# Mutating an antibody Fv against methionine–tRNA ligase

The target is methionine–tRNA ligase from the Microgenomates group, possibly a single domain of it.

Target sequence: METINFEDFNKIDLRVGEILTAEKIPQTENLLRLVVDFGKLGKKKVITGIFRWYKPEELVGKQAIFVFNLAPKEIRGELSEAMILTAEQADGSYVIIVPQKKSPPGAKVF

Starting Fv, numbered sequentially along each chain: VH: QVQLVESGGGLVKPGGSLRLSCAASGFTFSHYDMTWIRQAPGQGLEWVSYIKAVNNGTYYADSVKGRFTISRDNAKNSLFLQMNSLRVEDTAVYYCARRDIDRGPDVWGQGTTVTVSS VL: DIQMTQSPSSLSASVGDRVTITCRASQSIEKSLNWYQQKPGKAPKLLIYAASLLFSGVPSRFSGSGSGTDFTLTISSLQPEDFATYYCQQKYNQPALTFGQGTRLEIK

Backbone model:
């Protein structure tokens, strides 16, 4: 595994985002469409494959950590503009990463 | 058109090594997880190895752990499988496949044949 | 490991027949099951994902059903090009993928 220097880490813009809406994408197994509030930085659409472990209703209003400056990626005909951080569990499931205390949407994570 | 082309197969003695390559085209390679799957003669499909797009996480079937190494070069749109300490039971056609985030392995190459024989 | 068991191992049928192939998982995989078709000398092709969703370009005579441990692939009216080997595959327990042993569908 290659080590990185601090300059490489600084290329990644990590932010707290607040999930405003969440919807299961039709004709997919696990894809959710999120609209995420980053405060003064605006809103971004995020496509993520966590429906198996997170129902839309439990995500709305929840805060999580996102890679904010990810180049947009087309997934199933929709543009995903950021990425939600997850931790892979031993059983192959994923858990989202959340701030322990409520934070302003758009807060810098470092 | 999405395309995957494997190469590097051949005949090798037990204990030997081979390096397989998979050239990708027609899609943004760096956005997809990739996998190797093999099929022994007259047998079914067996997953071999998996590499993530995002964090270069690598995973191996128990039958190949410690002997095989998966890697990728996103600048060259290429996937690799380094196979060391080969055994007769590693004889198979080796396929590379891309893993769609929702569909799993959705596009496969044509395969390359590895024969391990005395 | 999640083991996948297909039934039958082989099957003879005529053009126009309705064909059913089953797949059982050793534990619940919800709907995380794919079906593949493989013709001799060729790579497998994805037919069905998420137990019942048709992959692009796959004829509507193919359908899949099931959830949990028991899954079915159905061909409603068999065509000459459908004679092949069919595999189920789970993708529930990432990163590992497990395939069934295959079902060979032959012309009667």
């Amino acid at each position: 595994m290659e080590t990185i220097n601090f300059e490489d880490f600084n290329k990644i813009d990590l932010r707290v985002g607040e999930i405003l809406t969440a919807e299961k994408i039709p004709q997919t197994e696990n894809l959710l469409r999120l609209v995420v509030d980053f405060g003064k930085l605006g809103k971004k659409k995020v496509i993520t494959g966590i429906f198996r472990w997170y129902k839309p209703e439990e995500l709305v209003g929840k805060q999580a950590i996102f890679v904010f400056n990810l180049a947009p990626k087309e997934i199933r005909g929709e543009l995903s503009e950021a990425m939600i951080l997850t931790a892979e569990q031993a059983d192959g499931s994923y858990v989202i990463i959340v701030p322990q205390k409520k934070s302003p949407p758009g807060a810098k994570v470092f | 058109q999405v395309q995957l082309v494997e190469s590097g197969g051949g005949l090798v003695k037990p204990g030997g090594s081979l390096r397989l390559s998979c050239a990708a085209s027609g899609f943004t390679f760096s956005h997809y997880d990739m996998t190797w799957i093999r099929q022994a003669p007259g047998q079914g499909l067996e997953w071999v190895s998996y590499i993530k797009a995002v964090n270069n996480g690598t995973y191996y079937a128990d039958s190949v752990k410690g002997r095989f190494t998966i890697s990728r070069d996103n600048a060259k749109n290429s996937l690799f499988l380094q196979m060391n300490s080969l055994r007769v039971e590693d004889t198979a056609v080796y396929y590379c496949a891309r893993r769609d985030i929702d569909r799993g392995p959705d596009v496969w190459g044509q395969g390359t044949t590895v024969t391990v024989s005395s | 490991d999640i083991q996948m068991t297909q039934s039958p191992s082989s099957l003879s049928a005529s053009v126009g027949d309705r064909v059913t192939i089953t797949c059982r998982a050793s534990q619940s995989i919800e709907k995380s099951l794919n079906w593949y078709q493989q013709k001799p000398g060729k790579a497998p092709k994805l037919l069905i994902y998420a137990a019942s969703l048709l992959f692009s370009g796959v004829p509507s005579r193919f359908s899949g059903s099931g959830s949990g441990t028991d899954f079915t692939l159905t061909i409603s009216s068999l065509q000459p090009e459908d004679f092949a080997t069919y595999y189920c595959q789970q993708k529930y327990n990432q990163p590992a993928l497990t395939f069934g042993q295959g079902t060979r569908l032959e012309i009667k």

All structures and outcomes described here were predicted by a model, and none was measured.

## Step 1: Light 32 and 92

Light Ser32 to Tyr was paired with light Tyr92 to Glu. Ser32 in CDR-L1 had hydrogen-bonded to target Glu29 and Arg52, while Tyr92 in CDR-L3 had packed on that arginine and bonded to it through its backbone.

For binding, the pair was predicted to be strongly detrimental. No reliable pose emerged. A bulky ring may not fit where serine did, and glutamate offers little flat surface for an arginine to rest on.

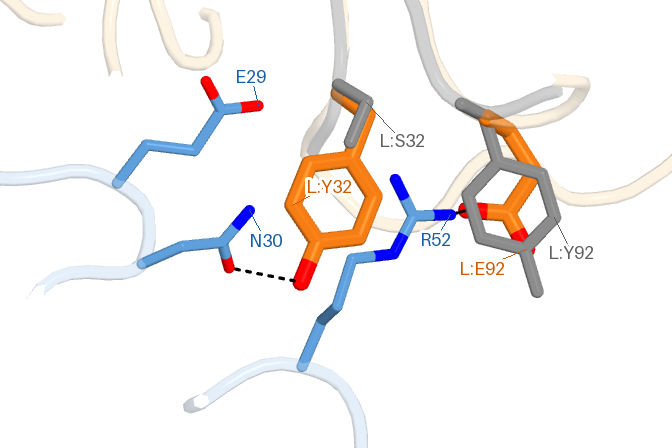
Light Ser32 to Tyr and Tyr92 to Glu near target Glu29, Asn30 and Arg52, with old side chains gray, new ones orange and target residues blue. Only one of the repeated predictions is pictured each time, with dashes for its possible hydrogen bonds; some don't hold up in repeat predictions, and the text doesn't count them.

## Step 2: Heavy 52 and 59

In CDR-H2, the mutations were heavy Lys52 to Asp and Tyr59 to Lys. Lys52 had formed a salt bridge with target Glu88 and a hydrogen bond with target Tyr94. Tyr59 had hydrogen-bonded to the same glutamate.

Per the model, these probably lowered affinity sharply, and the complex could not be placed with confidence. Aspartate would be expected to repel target Glu88, and the new lysine apparently could not compensate.

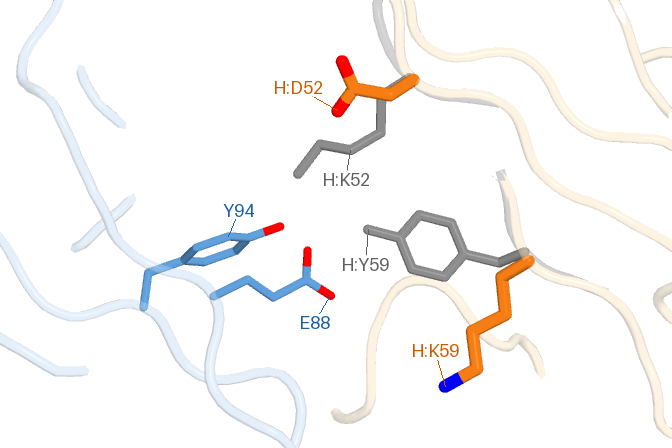
Heavy Lys52 to Asp and Tyr59 to Lys, overlaid on the earlier pose, with target Glu88 and Tyr94.

## Step 3: Light 32, 50, 53 and 92

The light chain received Ser32 to Thr, Ala50 to Ile, Leu53 to Pro and Tyr92 to His. Ser32 and Tyr92 had shared target Arg52, Ser32 and Ala50 had met target Glu29, and Leu53 had lain against target Gln27 and Thr28.

The variant looked like a far worse binder in prediction, with no dependable pose. Branched side chains may have crowded target Glu29, or proline may have distorted CDR-L2.

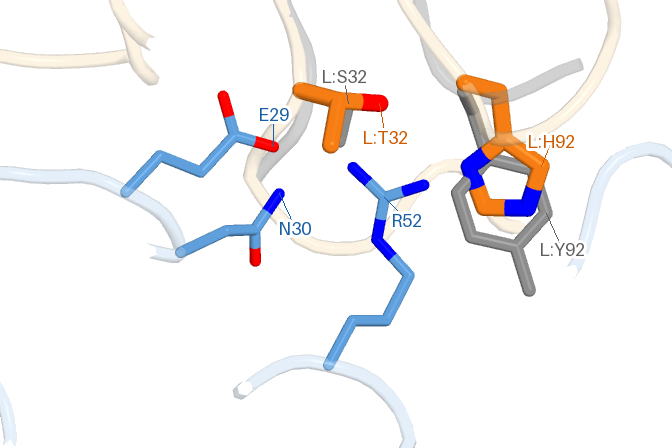
Light Ser32 to Thr and Tyr92 to His, overlaid on the earlier pose, with target Glu29, Asn30 and Arg52.

## Step 4: Heavy 101 and light 30, 92 and 94

Heavy Ile101 to His came with light Glu30 to Gln, Tyr92 to Asp and Gln94 to Pro. Ile101 in CDR-H3 had rested on target Leu31. Glu30 had salt-bridged to target Arg52, which Tyr92 also held, and Gln94 had hydrogen-bonded to target Tyr94.

The computed effect on binding was detrimental. Heavy His101 packed on target Gly49 instead. Light Gln30 only grazed target Arg52, light Asp92 had no lasting contact, and light Pro94 brushed target Asp91. Losing both charge pairing and ring packing at the arginine plausibly contributed.

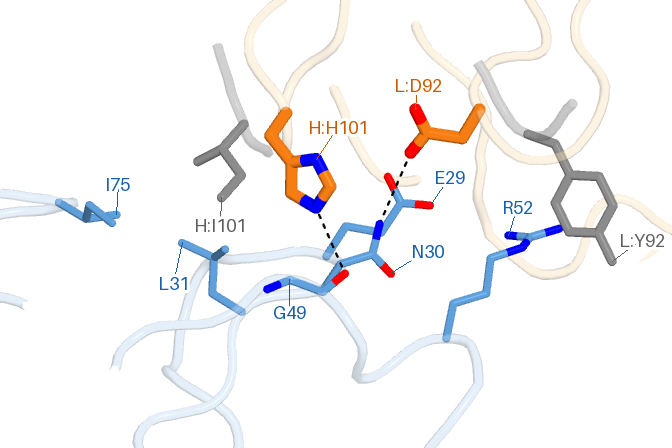
Heavy Ile101 to His and light Tyr92 to Asp, with target Glu29, Asn30, Leu31, Gly49, Arg52 and Ile75.

## Step 5: Heavy 103 and light 94

Heavy Arg103 to Trp accompanied light Gln94 to Arg. Arg103 in CDR-H3 had sat near target Arg76, and Gln94 had bonded to target Tyr94.

The variant behaved as an improved binder in the model and became the best design so far. Heavy Trp103 packed on target Arg76, although heavy Asp102 lost its salt bridge there, and light Arg94 found no steady partner. Replacing repulsion between positive charges with an aromatic face likely helped, though neither mutation was tested alone.

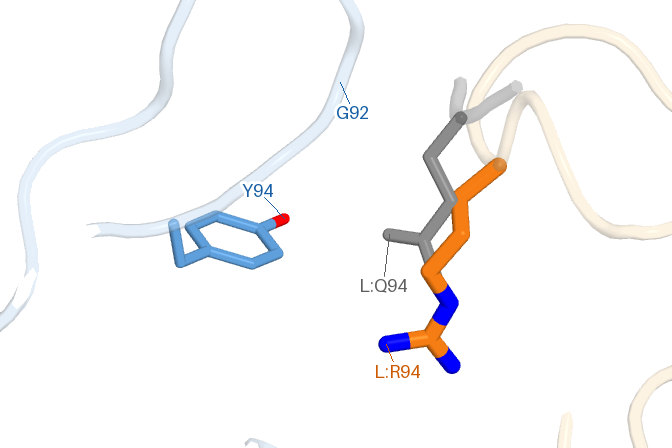
Light Gln94 to Arg, with target Gly92 and Tyr94.

## Step 6: Heavy 31, 53 and 57 and light 92

Heavy His31 to Trp, Ala53 to Ser and Gly57 to Pro joined light Tyr92 to Phe. His31 in CDR-H1 had packed on target Lys73 and bonded to it through its backbone, as Tyr92 had with target Arg52. Ala53 and Gly57 had made no steady contact.

For binding, the set was predicted to be beneficial, and all four mutations were carried forward. Heavy Trp31 kept the old contacts and also reached target Glu74, while heavy Ser53 and Pro57 stayed unengaged. Light Phe92 still packed on target Arg52 but lacked the backbone bond. Elsewhere, heavy Tyr59 gained packing on target Glu88, and light Glu30 lost packing on target Arg52. Tryptophan's broader surface may explain part of the gain.

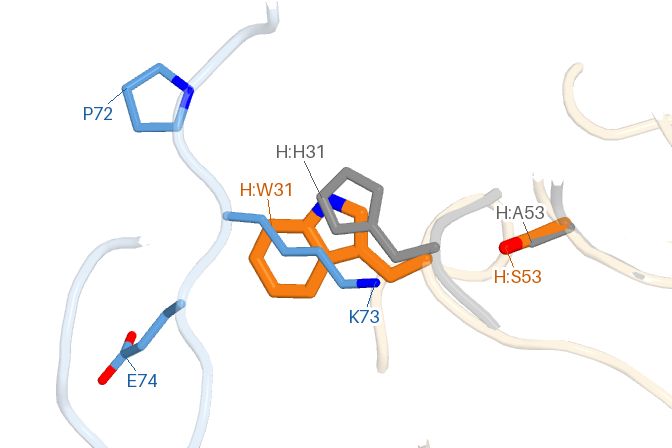
Heavy His31 to Trp and Ala53 to Ser, with target Pro72, Lys73 and Glu74.

## Step 7: Heavy 59, 100 and 102 and light 92

The mutations were heavy Tyr59 to Val, Asp100 to His and Asp102 to Leu, plus light Phe92 to Gln. Tyr59 had held target Glu88, Asp100 had salt-bridged to target Arg76, and Phe92 had covered target Arg52. Asp102 had nestled against target Thr28, Glu29 and Leu31, hydrogen-bonding to the backbone of target Glu29 and Asn30.

Per the model, affinity probably fell steeply, and no trustworthy pose remained. Leucine's side chain cannot accept hydrogen bonds from that loop, one of several plausible causes.

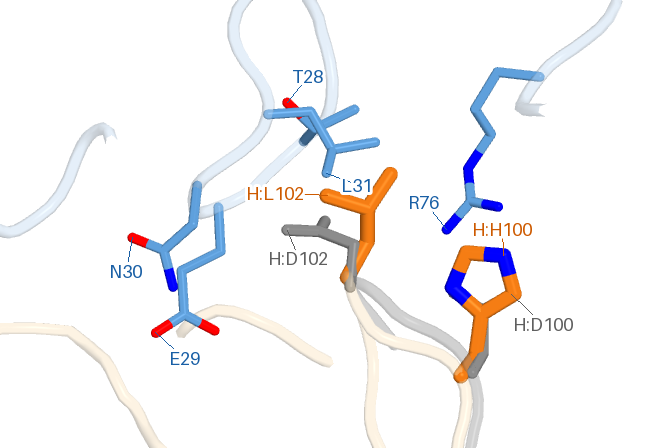
Heavy Asp102 to Leu and Asp100 to His, overlaid on the earlier pose, with target Thr28, Glu29, Asn30, Leu31 and Arg76.

## Step 8: Heavy 100 and light 32

Heavy Asp100 to Met was combined with light Ser32 to Arg. Asp100 had paired with target Arg76, and Ser32 had bridged target Glu29 and Arg52.

This looked like a much worse binder than the best design so far, and the model settled on no pose. Methionine cannot form a salt bridge, and a long, positive side chain could crowd and repel target Arg52.

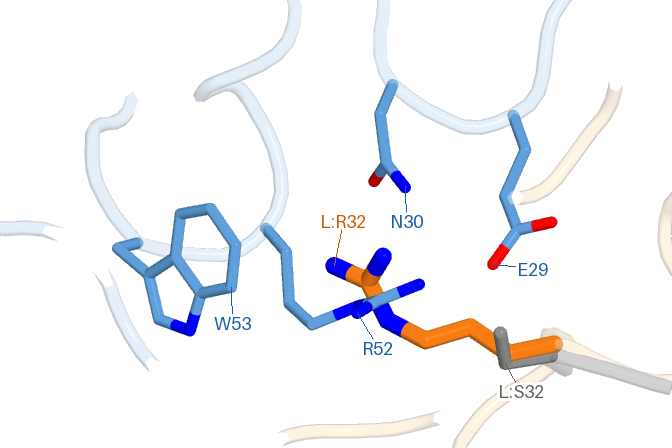
Light Ser32 to Arg, overlaid on the earlier pose, with target Glu29, Asn30, Arg52 and Trp53.

## Step 9: Light 50 and 91

Light Ala50 to Lys came with light Lys91 to Asp. Both original residues had met target Glu29, the alanine by packing and the lysine by a salt bridge.

The predicted effect on binding was severely detrimental, leaving the pose uncertain. Aspartate would put like charges together, and a lysine in alanine's small space was apparently no substitute.

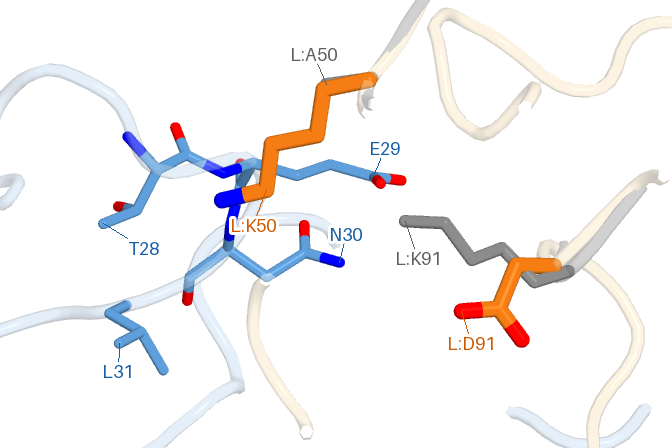
Light Lys91 to Asp and Ala50 to Lys, overlaid on the earlier pose, with target Thr28, Glu29, Asn30 and Leu31.

## Step 10: Heavy 59 and 101 and light 91 and 92

Heavy Tyr59 to Gln and Ile101 to Pro joined light Lys91 to Thr and Phe92 to Gln. In that order, the old residues had touched target Glu88, Leu31 and Ile75, Glu29, and Arg52.

The variant behaved as a badly compromised binder in the model, without a credible pose. Target Glu29 would lose its countercharge and proline might reshape CDR-H3, but the causes could not be separated.

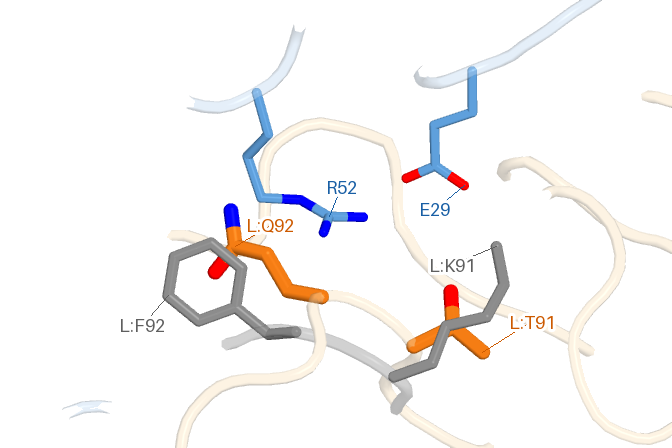
Light Lys91 to Thr and Phe92 to Gln, with target Glu29 and Arg52.

## Step 11: Heavy 101 and 102 and light 32 and 91

Heavy Ile101 to Arg and Asp102 to Gly accompanied light Ser32 to Glu and Lys91 to Tyr. Ile101 had packed on target Leu31 and Ile75. The others had surrounded target Glu29, with Asp102 bonding to its backbone and Ser32 also reaching target Arg52.

For binding, the combination was computed to be highly detrimental, and no firm pose was found. Target Glu29 probably faced an acid while losing its partners, and arginine is poorly suited to a hydrophobic patch.

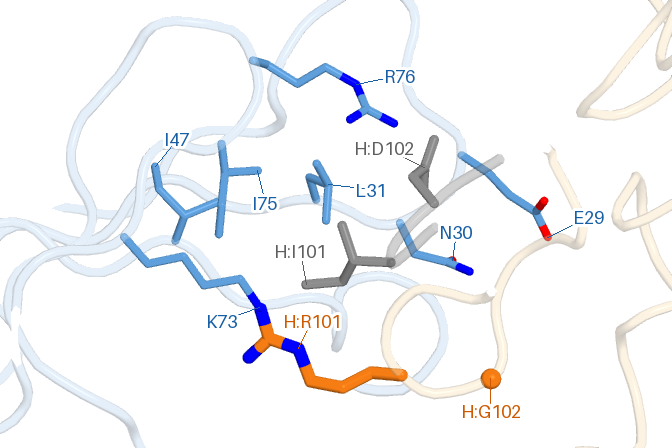
Heavy Asp102 to Gly and Ile101 to Arg, overlaid on the earlier pose, with target Glu29, Asn30, Leu31, Ile47, Lys73, Ile75 and Arg76.

## Step 12: Heavy 103 and light 92

Heavy Trp103 to Ile was paired with light Phe92 back to Tyr. The old rings had packed on target Arg76 and Arg52, respectively.

Per the model, affinity probably changed little, and neither mutation was kept. Both replacements preserved the packing, and light Tyr92 regained its backbone bond. Target Arg76 exchanged heavy Asp100 for Asp102 as its salt-bridge partner and bonded to light Tyr49, while light Arg94 paired with target Glu88. Nonpolar bulk may suffice at heavy 103, although the mutations could have offset each other.

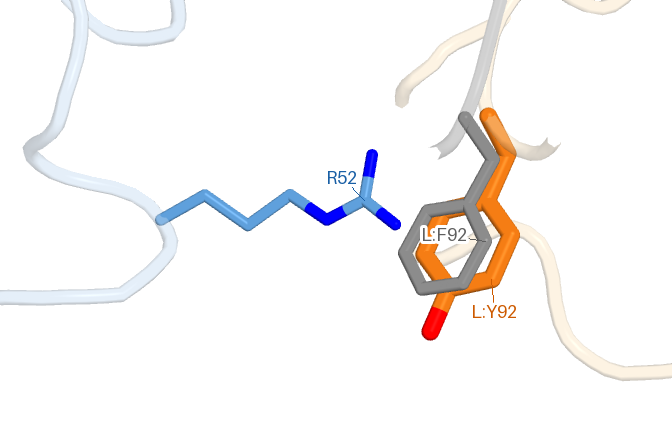
Light Phe92 to Tyr, with target Arg52.

## Step 13: Heavy 31, 55 and 103 and light 94

Heavy Trp31 to His, Asn55 to Arg and Trp103 to Pro came with light Arg94 to Gln. Trp31 had covered target Lys73 and Glu74, and Trp103 target Arg76. Asn55 had lacked steady contact, and Arg94 had skimmed target Asp91 and Gly92.

The variant looked like a worse binder in prediction. Heavy His31 no longer packed on target Glu74, heavy Pro103 scarcely reached target Arg76, and heavy Arg55 and light Gln94 made little or no contact. Heavy Asp102 took over the salt bridge from Asp100 but lay near the like charge of target Glu29. Reduced packing was a likely cause.

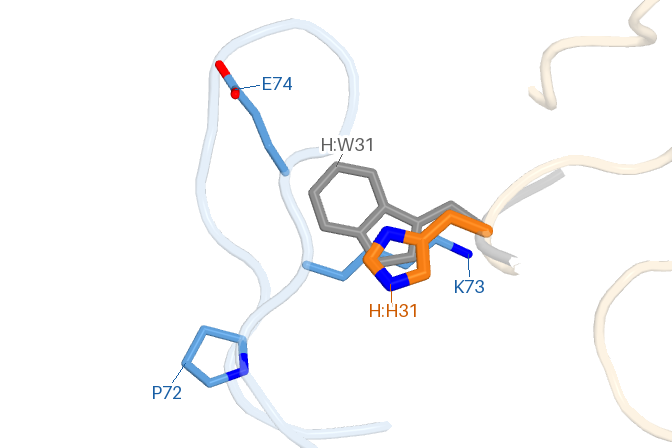
Heavy Trp31 to His, with target Pro72, Lys73 and Glu74.

## Step 14: Heavy 55 and light 94

Heavy Asn55 to Arg was tried with light Arg94 to Gly. Asn55 had no regular partner, and Arg94 had only brushed target Asp91 and Gly92.

The modelled effect on binding was favorable, and both mutations were carried forward. Heavy Arg55 stayed unengaged and light Gly94 grazed target Gly92, so their own contacts did not explain the gain. Light Glu30 regained its salt bridge with target Arg52, perhaps because glycine let the light-chain loops settle differently.

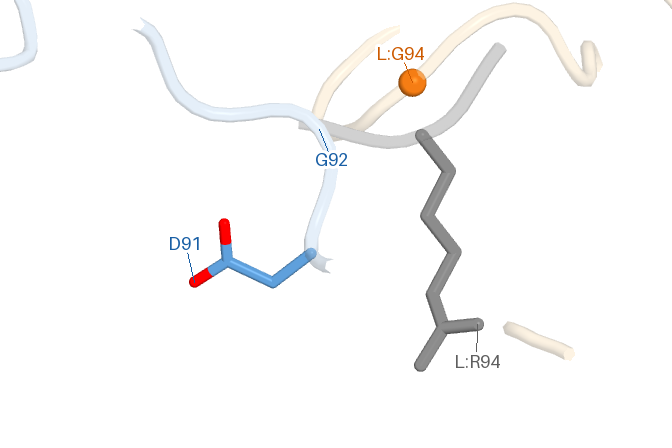
Light Arg94 to Gly, with target Asp91 and Gly92.

## Step 15: Heavy 54 and light 92

Heavy Val54 to Tyr accompanied light Phe92 to Asn. Val54 in CDR-H2 had packed on target Met83, and Phe92 on target Arg52.

The variant behaved as a severely compromised binder in the model. Heavy Tyr54 lost steady contact, while light Asn92 both packed on and hydrogen-bonded to the arginine. That bond apparently could not offset losing the ring, the methionine contact, or both.

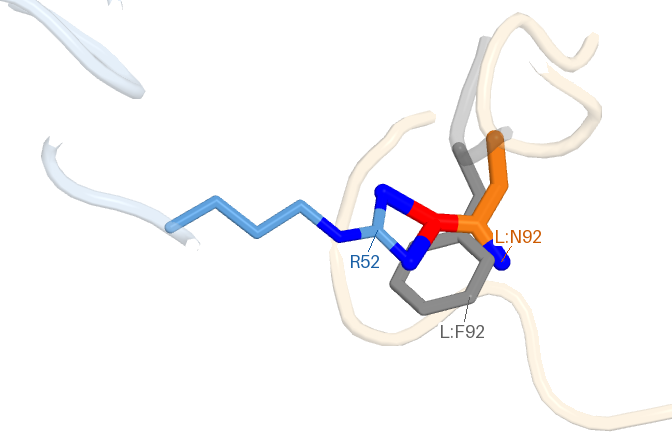
Light Phe92 to Asn, with target Arg52.

## Step 16: Heavy 31 and light 94

Heavy Trp31 to His was combined with light Gly94 to Gln. Trp31 had spanned target Lys73 and Glu74, and Gly94 had lightly touched target Gly92.

For binding, the pair was predicted to be detrimental. Heavy His31 held only target Lys73, and light Gln94 merely skimmed target Gly92 and Tyr94. This was consistent with a preference for the larger ring, though losing glycine may also have mattered.

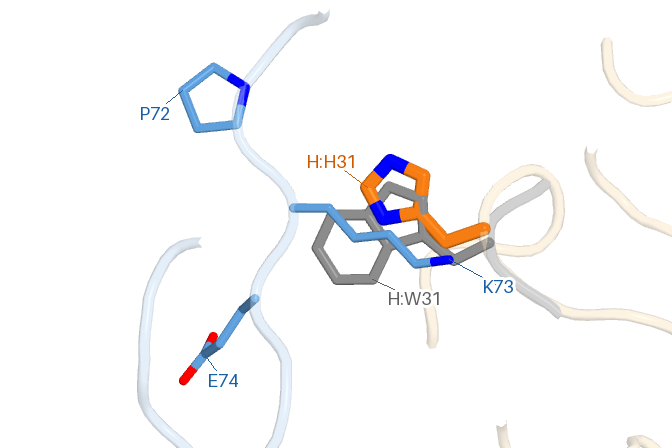
Heavy Trp31 to His, with target Pro72, Lys73 and Glu74.

## Step 17: Heavy 52 and light 30, 32 and 49

Heavy Lys52 to Glu joined light Glu30 to Lys, Ser32 to Thr and Tyr49 to Ile. Lys52 had bonded to target Tyr94, Glu30 and Ser32 to target Arg52, and Ser32 also to target Glu29. Framework Tyr49 had hydrogen-bonded to the backbone of target Gln27.

Per the model, these probably lowered affinity greatly, and no convincing pose resulted. The charge reversals could repel target Glu88 and Arg52, and isoleucine lacks tyrosine's hydroxyl.

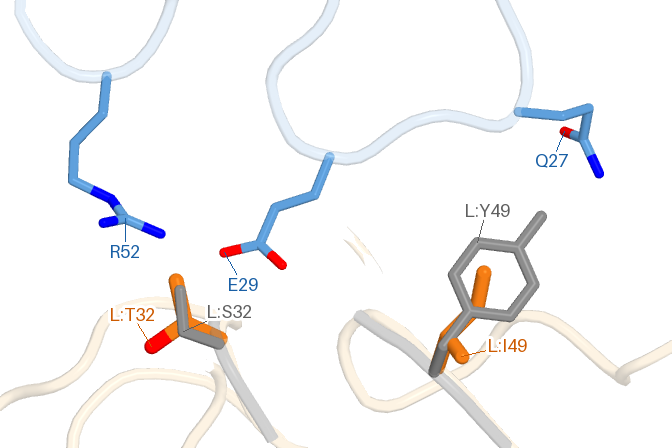
Light Ser32 to Thr and Tyr49 to Ile, overlaid on the earlier pose, with target Gln27, Glu29 and Arg52.

## The final design and what the target wants

The best design overall came from step 14. It carried heavy Trp31, Ser53, Arg55, Pro57 and Trp103 with light Phe92 and Gly94, and was predicted to bind far better than the start, with a confidently modelled interface.

Final Fv: VH: QVQLVESGGGLVKPGGSLRLSCAASGFTFSWYDMTWIRQAPGQGLEWVSYIKSVRNPTYYADSVKGRFTISRDNAKNSLFLQMNSLRVEDTAVYYCARRDIDWGPDVWGQGTTVTVSS VL: DIQMTQSPSSLSASVGDRVTITCRASQSIEKSLNWYQQKPGKAPKLLIYAASLLFSGVPSRFSGSGSGTDFTLTISSLQPEDFATYYCQQKFNGPALTFGQGTRLEIK

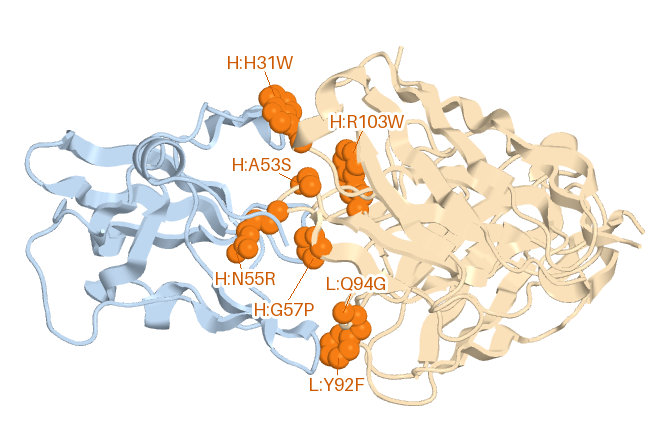
The final complex, with the target pale blue, the binder pale orange and side chains that differ from the start as orange spheres.

Because mutations always came in groups, each positional preference is an inference. Around the target loop from Gln27 to Leu31, the predictions favored keeping heavy Asp102 and light Tyr49 for backbone hydrogen bonds, light Lys91 for charge, small light Ser32 and Ala50 for fit, and heavy Ile101 and light Leu53 for packing.

At each of the target's two contacted arginines, they favored an acid plus a packing side chain: light Glu30 with Phe or Tyr at light 92 for Arg52, and heavy Asp100 with Trp, or possibly Ile, at heavy 103 for Arg76. Elsewhere they favored heavy Trp31 over target Lys73 and Glu74, heavy Val54 on target Met83, and heavy Lys52 and Tyr59 toward target Tyr94 and Glu88. Light 94 appeared to need no side chain.

The predictions disfavored like charges near target Glu29, Arg52, Arg76 or Glu88, anything larger than serine at light 32, and smaller polar or acidic replacements for the ring at light 92.